The binder covers a mostly helical patch on a mosquito (Culicinae) protein containing a glycoside hydrolase family 19 catalytic domain. The patch mixes aromatic and aliphatic side chains with charged ones, and loops border it.

Target sequence: MLTRKQLNDALAACGYSEVSSSLGTIIVNQINDMTNNSNEIAMFLAQVIHESGGFVHREEWNKGAGQSYVPYYGRGFIQLTHDYNYRAASLAIFGDERLVDEPNMVFDDLELSMRVSIWFWETIVRPKGGPRNNNFGLTTDAINGALEKPGSELARRRYQLYTNIARVFGIQNLAKEY

Starting design, a 73-residue minibinder: MLSPETRKKVMVALAQIGNYMIRNGVDPEFPDEMARSFADMDGSLSEFIEKYAALIPDPAIRERFLRALRKYE

Structure prediction before any mutation:
Amino acid sequence: MLTRKQLNDALAACGYSEVSSSLGTIIVNQINDMTNNSNEIAMFLAQVIHESGGFVHREEWNKGAGQSYVPYYGRGFIQLTHDYNYRAASLAIFGDERLVDEPNMVFDDLELSMRVSIWFWETIVRPKGGPRNNNFGLTTDAINGALEKPGSELARRRYQLYTNIARVFGIQNLAKEY
Amino acid sequence: MLSPETRKKVMVALAQIGNYMIRNGVDPEFPDEMARSFADMDGSLSEFIEKYAALIPDPAIRERFLRALRKYE
């Protein structure tokens, strides 16, 4: 189970400030609903902290201007992008396509910003086998593998965040980088 | 005539294959158009699968697409 202290320690280990009390409650509750595996939590936090600049950034620069996926540009802490992700997340969370009709909800609602991040992890990232195989690099591959190849400096930065978090969590069986 | 539950499962499969396609160099517009077409689908799932399988030139990507969706036929 993730505690509020562990969340704060993870952020500090990555060089970020604590989040607000209300956001911290959202994060802890939703992560604990997703999993009680501390190593998976460390992997998830590394990726989301990296993608959001420590749970600060929830909207893609310039609202994705020029990209084919507009208006479904990156929103939420994991940067949910593309019609197919917004549609699938909407059906899973609400049973309807409201996020296709009003994609800004993913940015405007902190609870939903976090909930789509959890959904993306459970649906797109976890099935690729990273947590199951104790292999952090598979989570990087699932999120941005087209751009961040094994051995690249960008992929190594994510792994460093993971190892920092895992160590403050006291995890002894650290995941492999690949 | 997909049940609401099956429709959700197919949409998840389309999201998973869409993320795979992007990582493997498919035009980013393709999986988004496919998802919109499924959402507005009036015909059978089999017709949808046949239509989009025919538009996937890479055999490995096409086979993964077929495997992901045909179990819902």
């Amino acid at each position: 189970m993730l505690t509020r202290k562990q969340l704060n320690d993870a952020l500090a280990a990555c060089g970020y400030s604590e989040v607000s009390s209300s956001l911290g409650t959202i994060i802890v509750n939703q992560i604990n609903d997703m999993t009680n595996n501390s190593n998976e939590i460390a992997m998830f936090l590394a990726q989301v902290i990296h993608e959001s600049g420590g749970f600060v950034h929830r909207e893609e620069w310039n609202k994705g201007a020029g990209q084919s996926y507009v208006p479904y540009y990156g929103r939420g802490f994991i940067q949910l992008t593309h019609d197919y992700n917004y549609r699938a997340a909407s059906l899973a969370i609400f049973g309807d396509e409201r996020l296709v009709d009003e994609p800004n909800m993913v940015f405007d609602d902190l609870e939903l910003s976090m909930r789509v991040s959890i959904w993306f992890w459970e649906t797109i990232v976890r099935p690729k086998g990273g947590p199951r195989n104790n292999n952090f690099g598979l989570t990087t591959d699932a999120i941005n593998g087209a751009l961040e190849k094994p051995g690249s400096e960008l992929a190594r930065r994510r792994y460093q965040l993971y190892t920092n978090i895992a160590r403050v969590f006291g995890i002894q069986n650290l995941a492999k980088e690949y | 005539m997909l049940s609401p539950e099956t429709r959700k499962k197919v949409m998840v499969a389309l999201a998973q294959i869409g993320n795979y396609m992007i990582r493997n160099g498919v035009d980013p517009e393709f999986p988004d158009e496919m998802a919109r077409s499924f959402a507005d689908m009036d015909g059978s799932l089999s017709e949808f699968i046949e239509k989009y399988a025919a538009l996937i030139p890479d055999p490995a990507i096409r086979e993964r697409f077929l495997r992901a969706l045909r179990k819902y036929e």

The binder's first two helices lie across the target's Tyr84, Arg87, Ala88 and Leu91, with His82 and Asp83 alongside and Thr123 and Ile124 nearby. All structures and effects described here come from computation, and none has been measured in an experiment. Each variant is built on and compared with the template, the best design so far.

## Variant 1: positions 18 and 36

What happens with arginine in place of Gly18 in helix 1 and lysine in place of Arg36 in helix 2?

Result: Predicted affinity falls sharply. In the template, Gly18 grazes the target's Tyr84, and Arg36 lies at the edge of its Asp83 and Arg87. The variant cannot be placed reliably. A long side chain may not fit where glycine sat, but either mutation could be responsible.

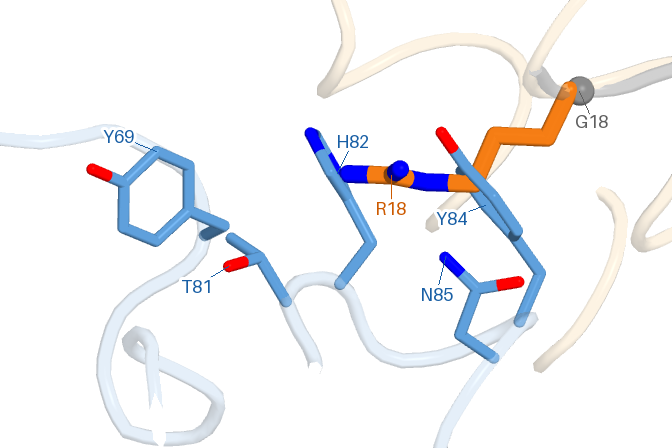
Arginine in place of Gly18, laid onto the template's pose near Tyr69, His82 and Tyr84, with the old side chain gray, the new orange and target residues blue. Here and below, any dashes link polar atoms that lie close in one sampled model; some don't hold up in repeat predictions, and the text doesn't count them.

## Variant 2: positions 23 and 35

How does the binder fare with lysine in place of Arg23 in helix 1 and leucine in place of Ala35 in helix 2?

Result: It is a much poorer predicted binder, with no dependable pose. Lysine keeps a positive charge at a position close to the target's Lys128. Ala35 rests against the target's Tyr84, so leucine may crowd that ring, though the mutations are not tested separately.

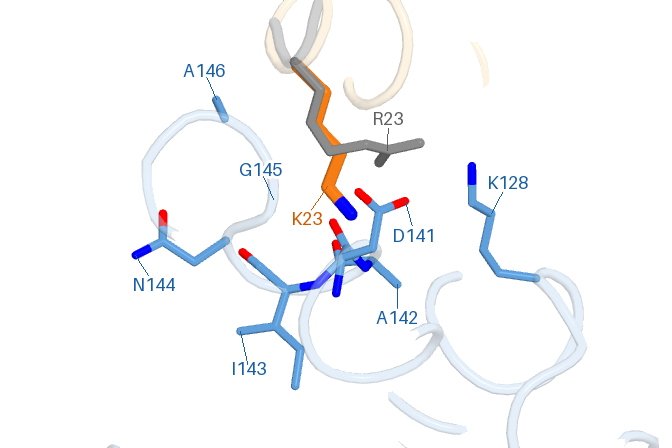
Lysine in place of Arg23, overlaid on the template's pose near the target's Lys128, Asp141 and Ala146.

## Variant 3: position 8

What does glycine in place of Lys8, early in helix 1, do?

Result: It is predicted to weaken binding greatly. Lys8 lies against the target's Leu91, whereas glycine makes no lasting contact. A new salt bridge from binder Arg7 to target Glu97 does not compensate. Losing lysine's hydrocarbon stem probably matters, and glycine also tends to destabilize helices.

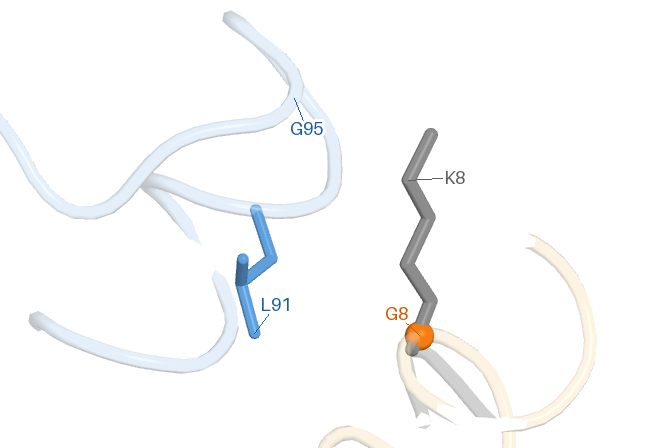
Glycine in place of Lys8, with the target's Leu91 and Gly95.

## Variant 4: position 8

What about arginine in place of Lys8?

Result: Predicted binding is improved. Arginine keeps the contact with the target's Leu91 and also reaches Ala92. Together with the glycine variant, this suggests that the position benefits from a long side chain covering nonpolar surface. Arg8 joins the template.

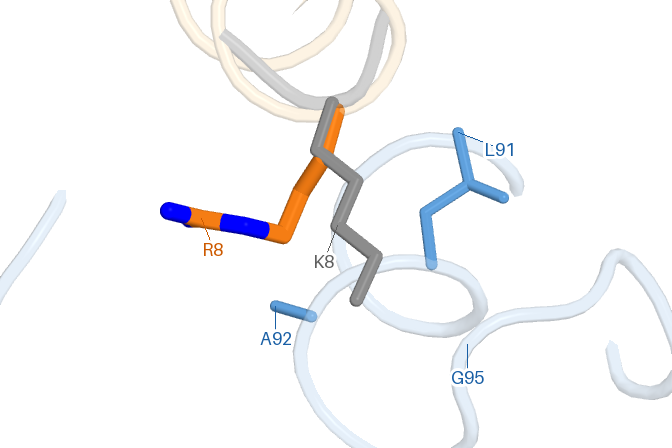
Arginine in place of Lys8, with the target's Leu91, Ala92 and Gly95.

## Variant 5: position 36

What is the effect of alanine in place of Arg36 in helix 2?

Result: The mutation is predicted to be very damaging. Both residues only brush the target's Asp83 and Arg87, although binder Asp32 loses a hydrogen bond to the target's Tyr84 backbone. Arginine's charge may help near Asp83, but the contacts hardly explain so large a drop.

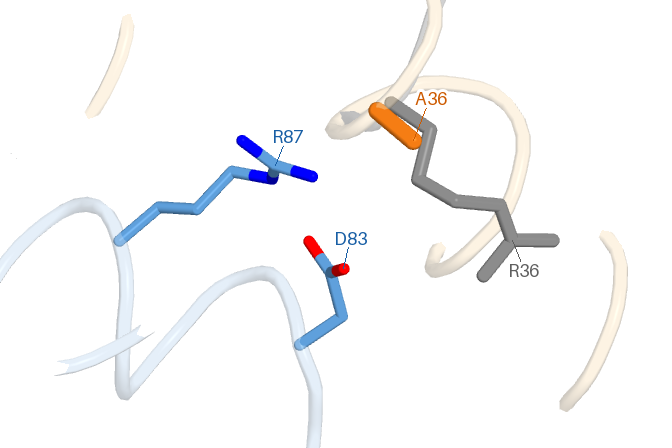
Alanine in place of Arg36, with the target's Asp83 and Arg87.

## Variant 6: position 22

How does valine in place of Ile22, late in helix 1, affect the design?

Result: Predicted affinity rises. Isoleucine skims the target's His82, Tyr84 and Ala146. Valine, one carbon smaller, no longer reaches His82, and binder Pro28 now settles against that histidine. The trim may let the start of helix 2 sit closer. Val22 is carried forward.

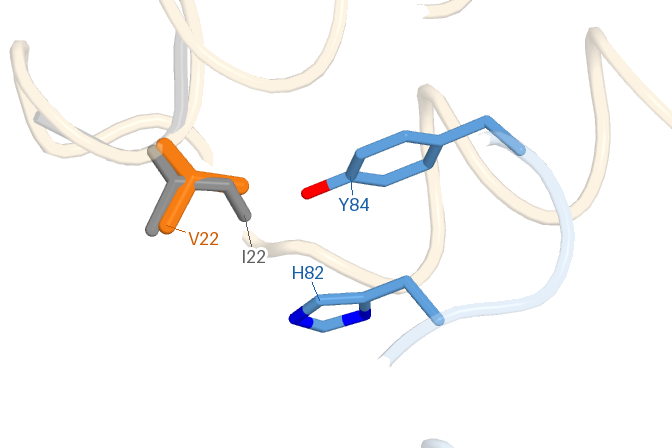
Valine in place of Ile22, with the target's His82 and Tyr84.

## Variant 7: positions 7 and 39

What follows from tyrosine in place of Arg7 in helix 1 and valine in place of Ala39 in helix 2?

Result: Predicted binding is greatly reduced. Tyrosine keeps Arg7's contact with the target's Leu91 but trades a salt bridge to Glu97 for a hydrogen bond. Valine, like alanine, meets the target's Arg87.

Elsewhere, binder Gly18 gains a backbone hydrogen bond to target Tyr84, but binder Arg8 loses Ala92 and binder Met11 loses Tyr84 and Ala88. The pair seems to shift helix 1 and loosen its nonpolar contacts.

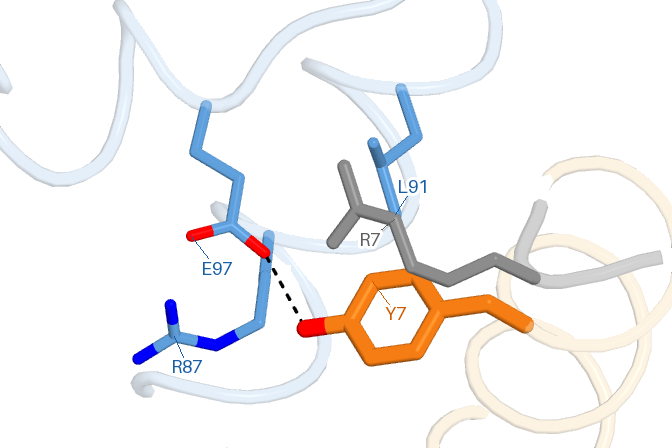
Tyrosine in place of Arg7, with the target's Arg87, Leu91 and Glu97.

## Variant 8: positions 15 and 32

What do arginine in place of Ala15 in helix 1 and tyrosine in place of Asp32 in helix 2 do together?

Result: They are predicted to weaken binding severely, and no reliable complex emerges. In the template, both positions touch the target's Tyr84, and Asp32 hydrogen-bonds to its His82 and the backbone of Asp83. Two large side chains probably overfill this space.

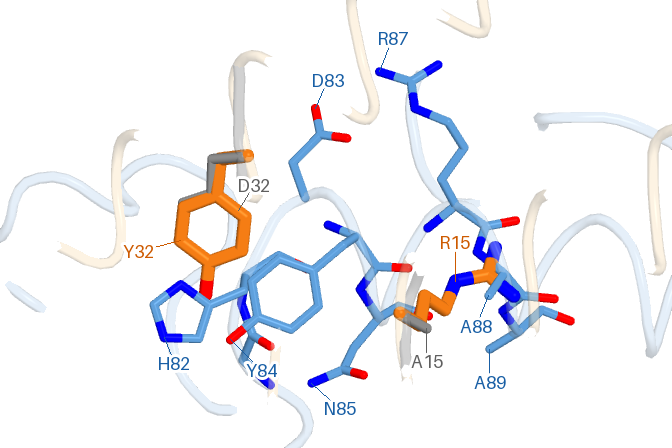
Arginine in place of Ala15 and tyrosine in place of Asp32, overlaid on the template's pose near the target's His82, Asp83, Tyr84 and Ala88.

## Variant 9: positions 12 and 20

How does helix 1 respond to arginine in place of Val12 and phenylalanine in place of Tyr20?

Result: Predicted affinity falls steeply, and the binder's position becomes uncertain. In the template, Val12 only grazes the target's Ala88 and Thr123, and Tyr20 its Lys128. Arginine's bulk or the lost tyrosine hydroxyl could matter, but such faint contacts do not settle the cause.

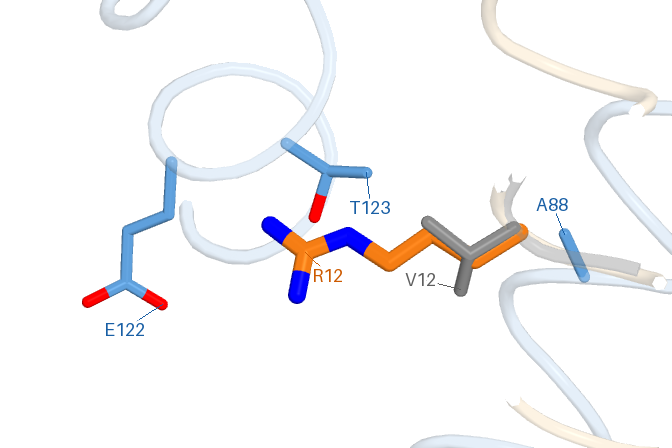
Arginine in place of Val12, overlaid on the template's pose near the target's Ala88, Glu122 and Thr123.

## Variant 10: position 72

What changes with phenylalanine in place of Tyr72 in helix 4?

Result: Predicted binding is essentially unchanged. Neither ring makes lasting contact with the target, so the hydroxyl appears dispensable for the interface. The template keeps Tyr72.

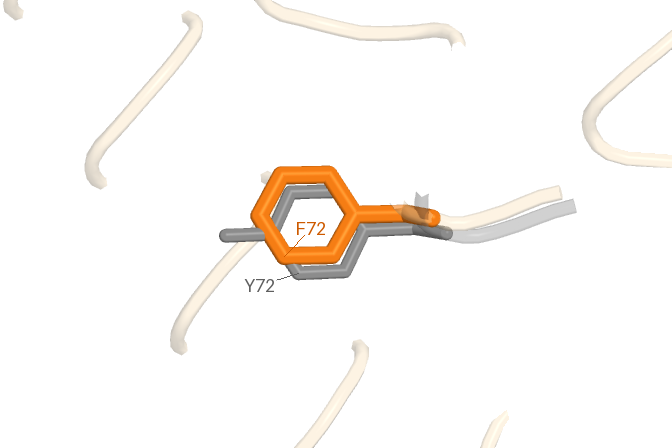
Phenylalanine in place of Tyr72, with no target residue near enough to draw.

## Variant 11: positions 18 and 32

What comes of phenylalanine in place of Gly18 and tyrosine in place of Asp32?

Result: This is a far poorer predicted binder. Phe18 presses against the target's Tyr84, which glycine only skimmed. Tyr32 keeps a hydrogen bond to the target's His82 and extends to Ser68 and Tyr69, but lacks aspartate's bond to the Asp83 backbone. Binder Gln16 also gains contact with target Thr123.

However, binder Ala15 and Ala35 come away from Tyr84, and Ala39 from Arg87. The new rings may prop the helices off the surface, so added contacts need not mean a better fit.

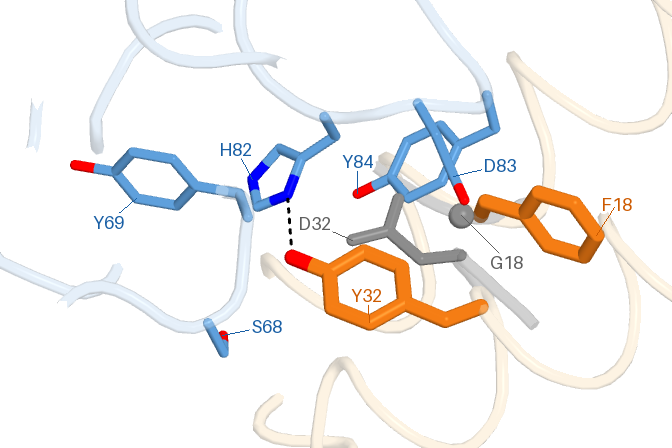
Phenylalanine in place of Gly18 and tyrosine in place of Asp32, with the target's Ser68, Tyr69, His82, Asp83 and Tyr84.

## Variant 12: position 14

What does glutamine in place of Leu14 in helix 1 bring?

Result: Predicted binding is reduced. Leucine's light touch on the target's Tyr84 disappears, though the backbone of binder Ala35 gains a hydrogen bond to target Arg87. Leucine may help hold the binder's helices together, a role less suited to polar glutamine.

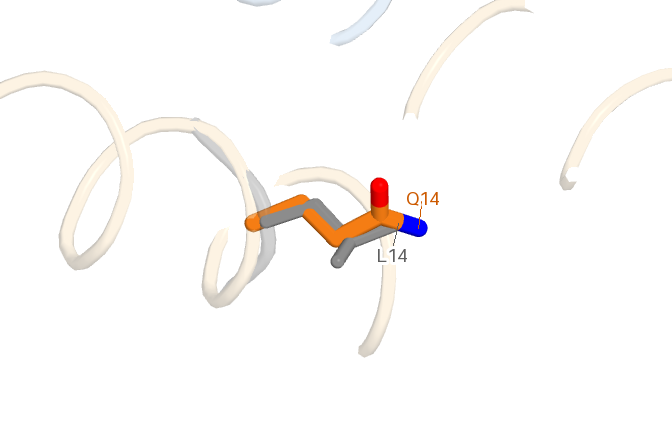
Glutamine in place of Leu14, with no target residue within drawing range.

## Variant 13: positions 32 and 35

How does helix 2 take to phenylalanine in place of Asp32 and leucine in place of Ala35?

Result: The pair is predicted to be highly damaging and gives no trustworthy pose. Phenylalanine's side chain cannot make aspartate's hydrogen bonds to the target's His82 and Asp83, and leucine adds bulk beside Tyr84. Both positions have fared badly when enlarged, though always alongside another mutation.

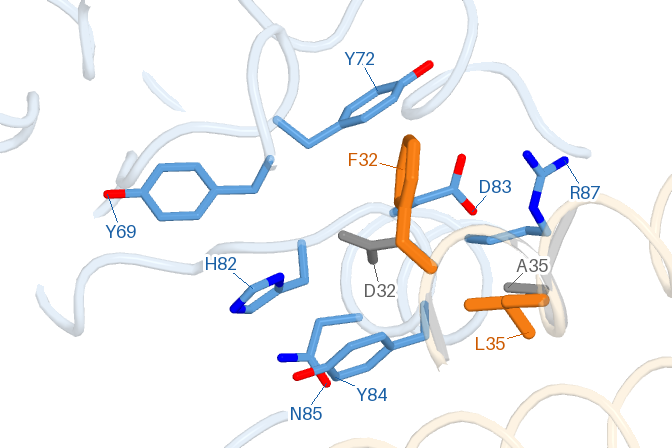
Phenylalanine in place of Asp32 and leucine in place of Ala35, overlaid on the template's pose near the target's His82, Asp83, Tyr84 and Arg87.

## Variant 14: position 44

What happens with proline in place of Ser44, in a binder loop?

Result: It is predicted to be tolerated, with little change in binding. Neither residue engages the target, and the loop apparently accommodates proline's rigid backbone. Ser44 stays.

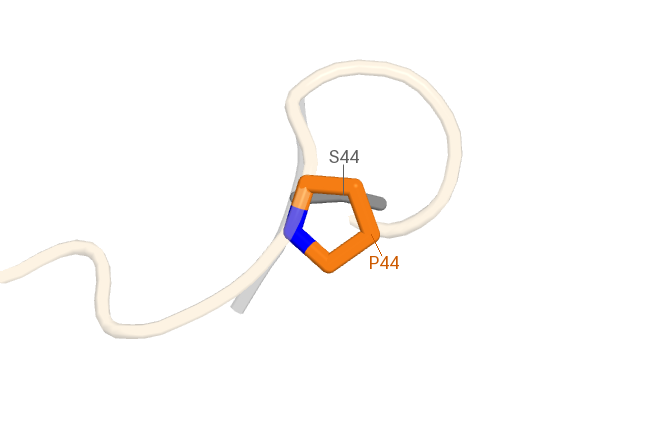
Proline in place of Ser44, with no target residue close enough to show.

## Variant 15: positions 29 and 67

What is the effect of arginine in place of Glu29 in helix 2 and lysine in place of Arg67 in helix 4?

Result: The combination is predicted to strengthen binding. Arg29 rests on the target's Ser68 as glutamate did, and position 67 stays clear of the target. Binder Arg36 now forms a salt bridge with target Asp83, which may contribute, but neither mutation can be credited alone. Both enter the template.

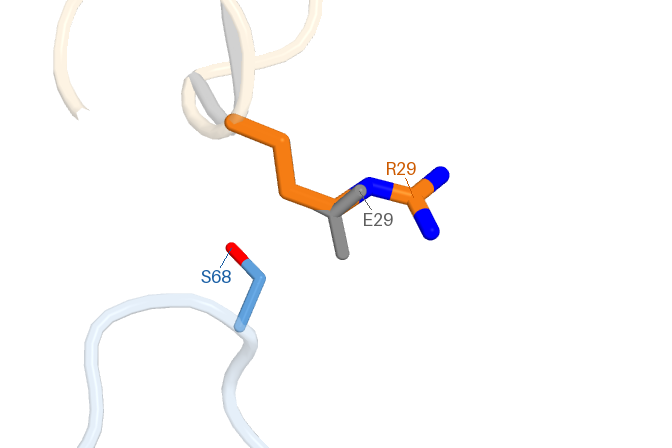
Arginine in place of Glu29, with the target's Ser68.

## Variant 16: positions 12 and 23

How does the design fare with threonine in place of Val12 and glycine in place of Arg23?

Result: It is a better predicted binder. Threonine, similar in size to valine, stays in light contact with the target's Ala88 and Thr123. Glycine just brushes the target's Ala146, giving up arginine's packing and salt bridge with Asp141 but removing a positive charge near Lys128. Binder Gln16 gains packing against Thr123.

Less repulsion and a closer fit may outweigh the lost bridge, although each mutation's share is unknown. Both are kept.

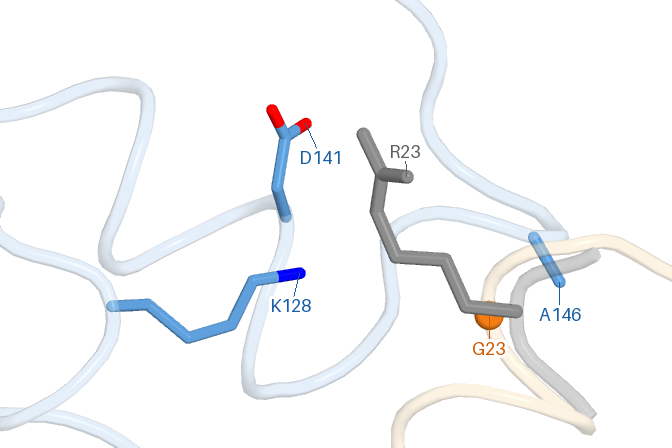
Glycine in place of Arg23, with the target's Lys128, Asp141 and Ala146.

## Variant 17: position 29

What does glutamate in place of Arg29, restoring the original residue, do?

Result: Predicted affinity stays about level. Either side chain lies against the target's Ser68, but the salt bridge from binder Arg36 to target Asp83 disappears. Neither that bridge nor the charge at position 29 seems decisive here, which leaves the gain in variant 15 unexplained. The template keeps Arg29.

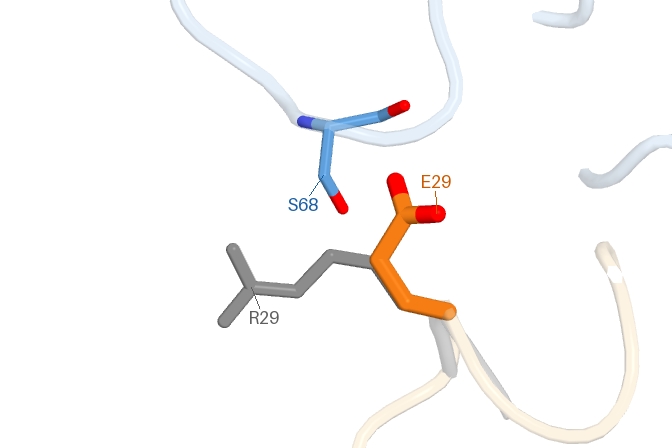
Glutamate in place of Arg29, with the target's Ser68.

## What this target wants

The best design overall is variant 16, which carries Arg8, Thr12, Val22, Gly23, Arg29 and Lys67. It has a confidently modelled interface and is a far better predicted binder than the starting design.

Final sequence: MLSPETRRKVMTALAQIGNYMVGNGVDPRFPDEMARSFADMDGSLSEFIEKYAALIPDPAIRERFLKALRKYE

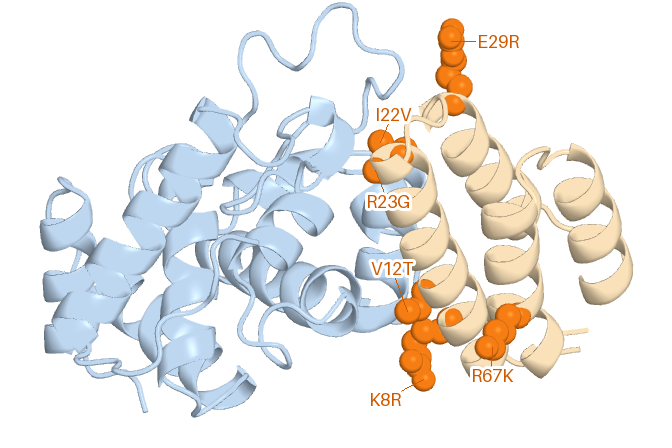
The final complex, with the target pale blue, the binder pale orange and side chains that differ from the start as orange spheres.

The predictions favor a close fit around the target's Tyr84, supplied by binder Met11, Ala15, Pro31, Asp32 and Ala35. Flexible, nonpolar Met11 also covers the target's Arg87, Ala88 and Leu91, while small Ala39 rests on Arg87. Polar binder residues provide the hydrogen bonds: Gln16 to the Thr123 backbone, Asn19 to Asn85, and Asp32 to the Asp83 backbone.

Around this center, the predictions favor a long arginine at binder position 8 over the target's Leu91 and Ala92, and arginine at 36 near Asp83. They also favor nonpolar leucine at 14 and compact valine at 22, with binder Pro28 against the target's His82. Small, uncharged residues at 12 and 23 do well as a pair, while positions 29, 44 and 72 accept the alternatives tried.

The main thing to avoid appears to be bulk around the target's Tyr84. Every variant that enlarges binder position 15, 18, 32 or 35 is a much poorer predicted binder, although each carries two mutations. Stripping away the long side chain at 8 or 36 is also predicted to be very damaging.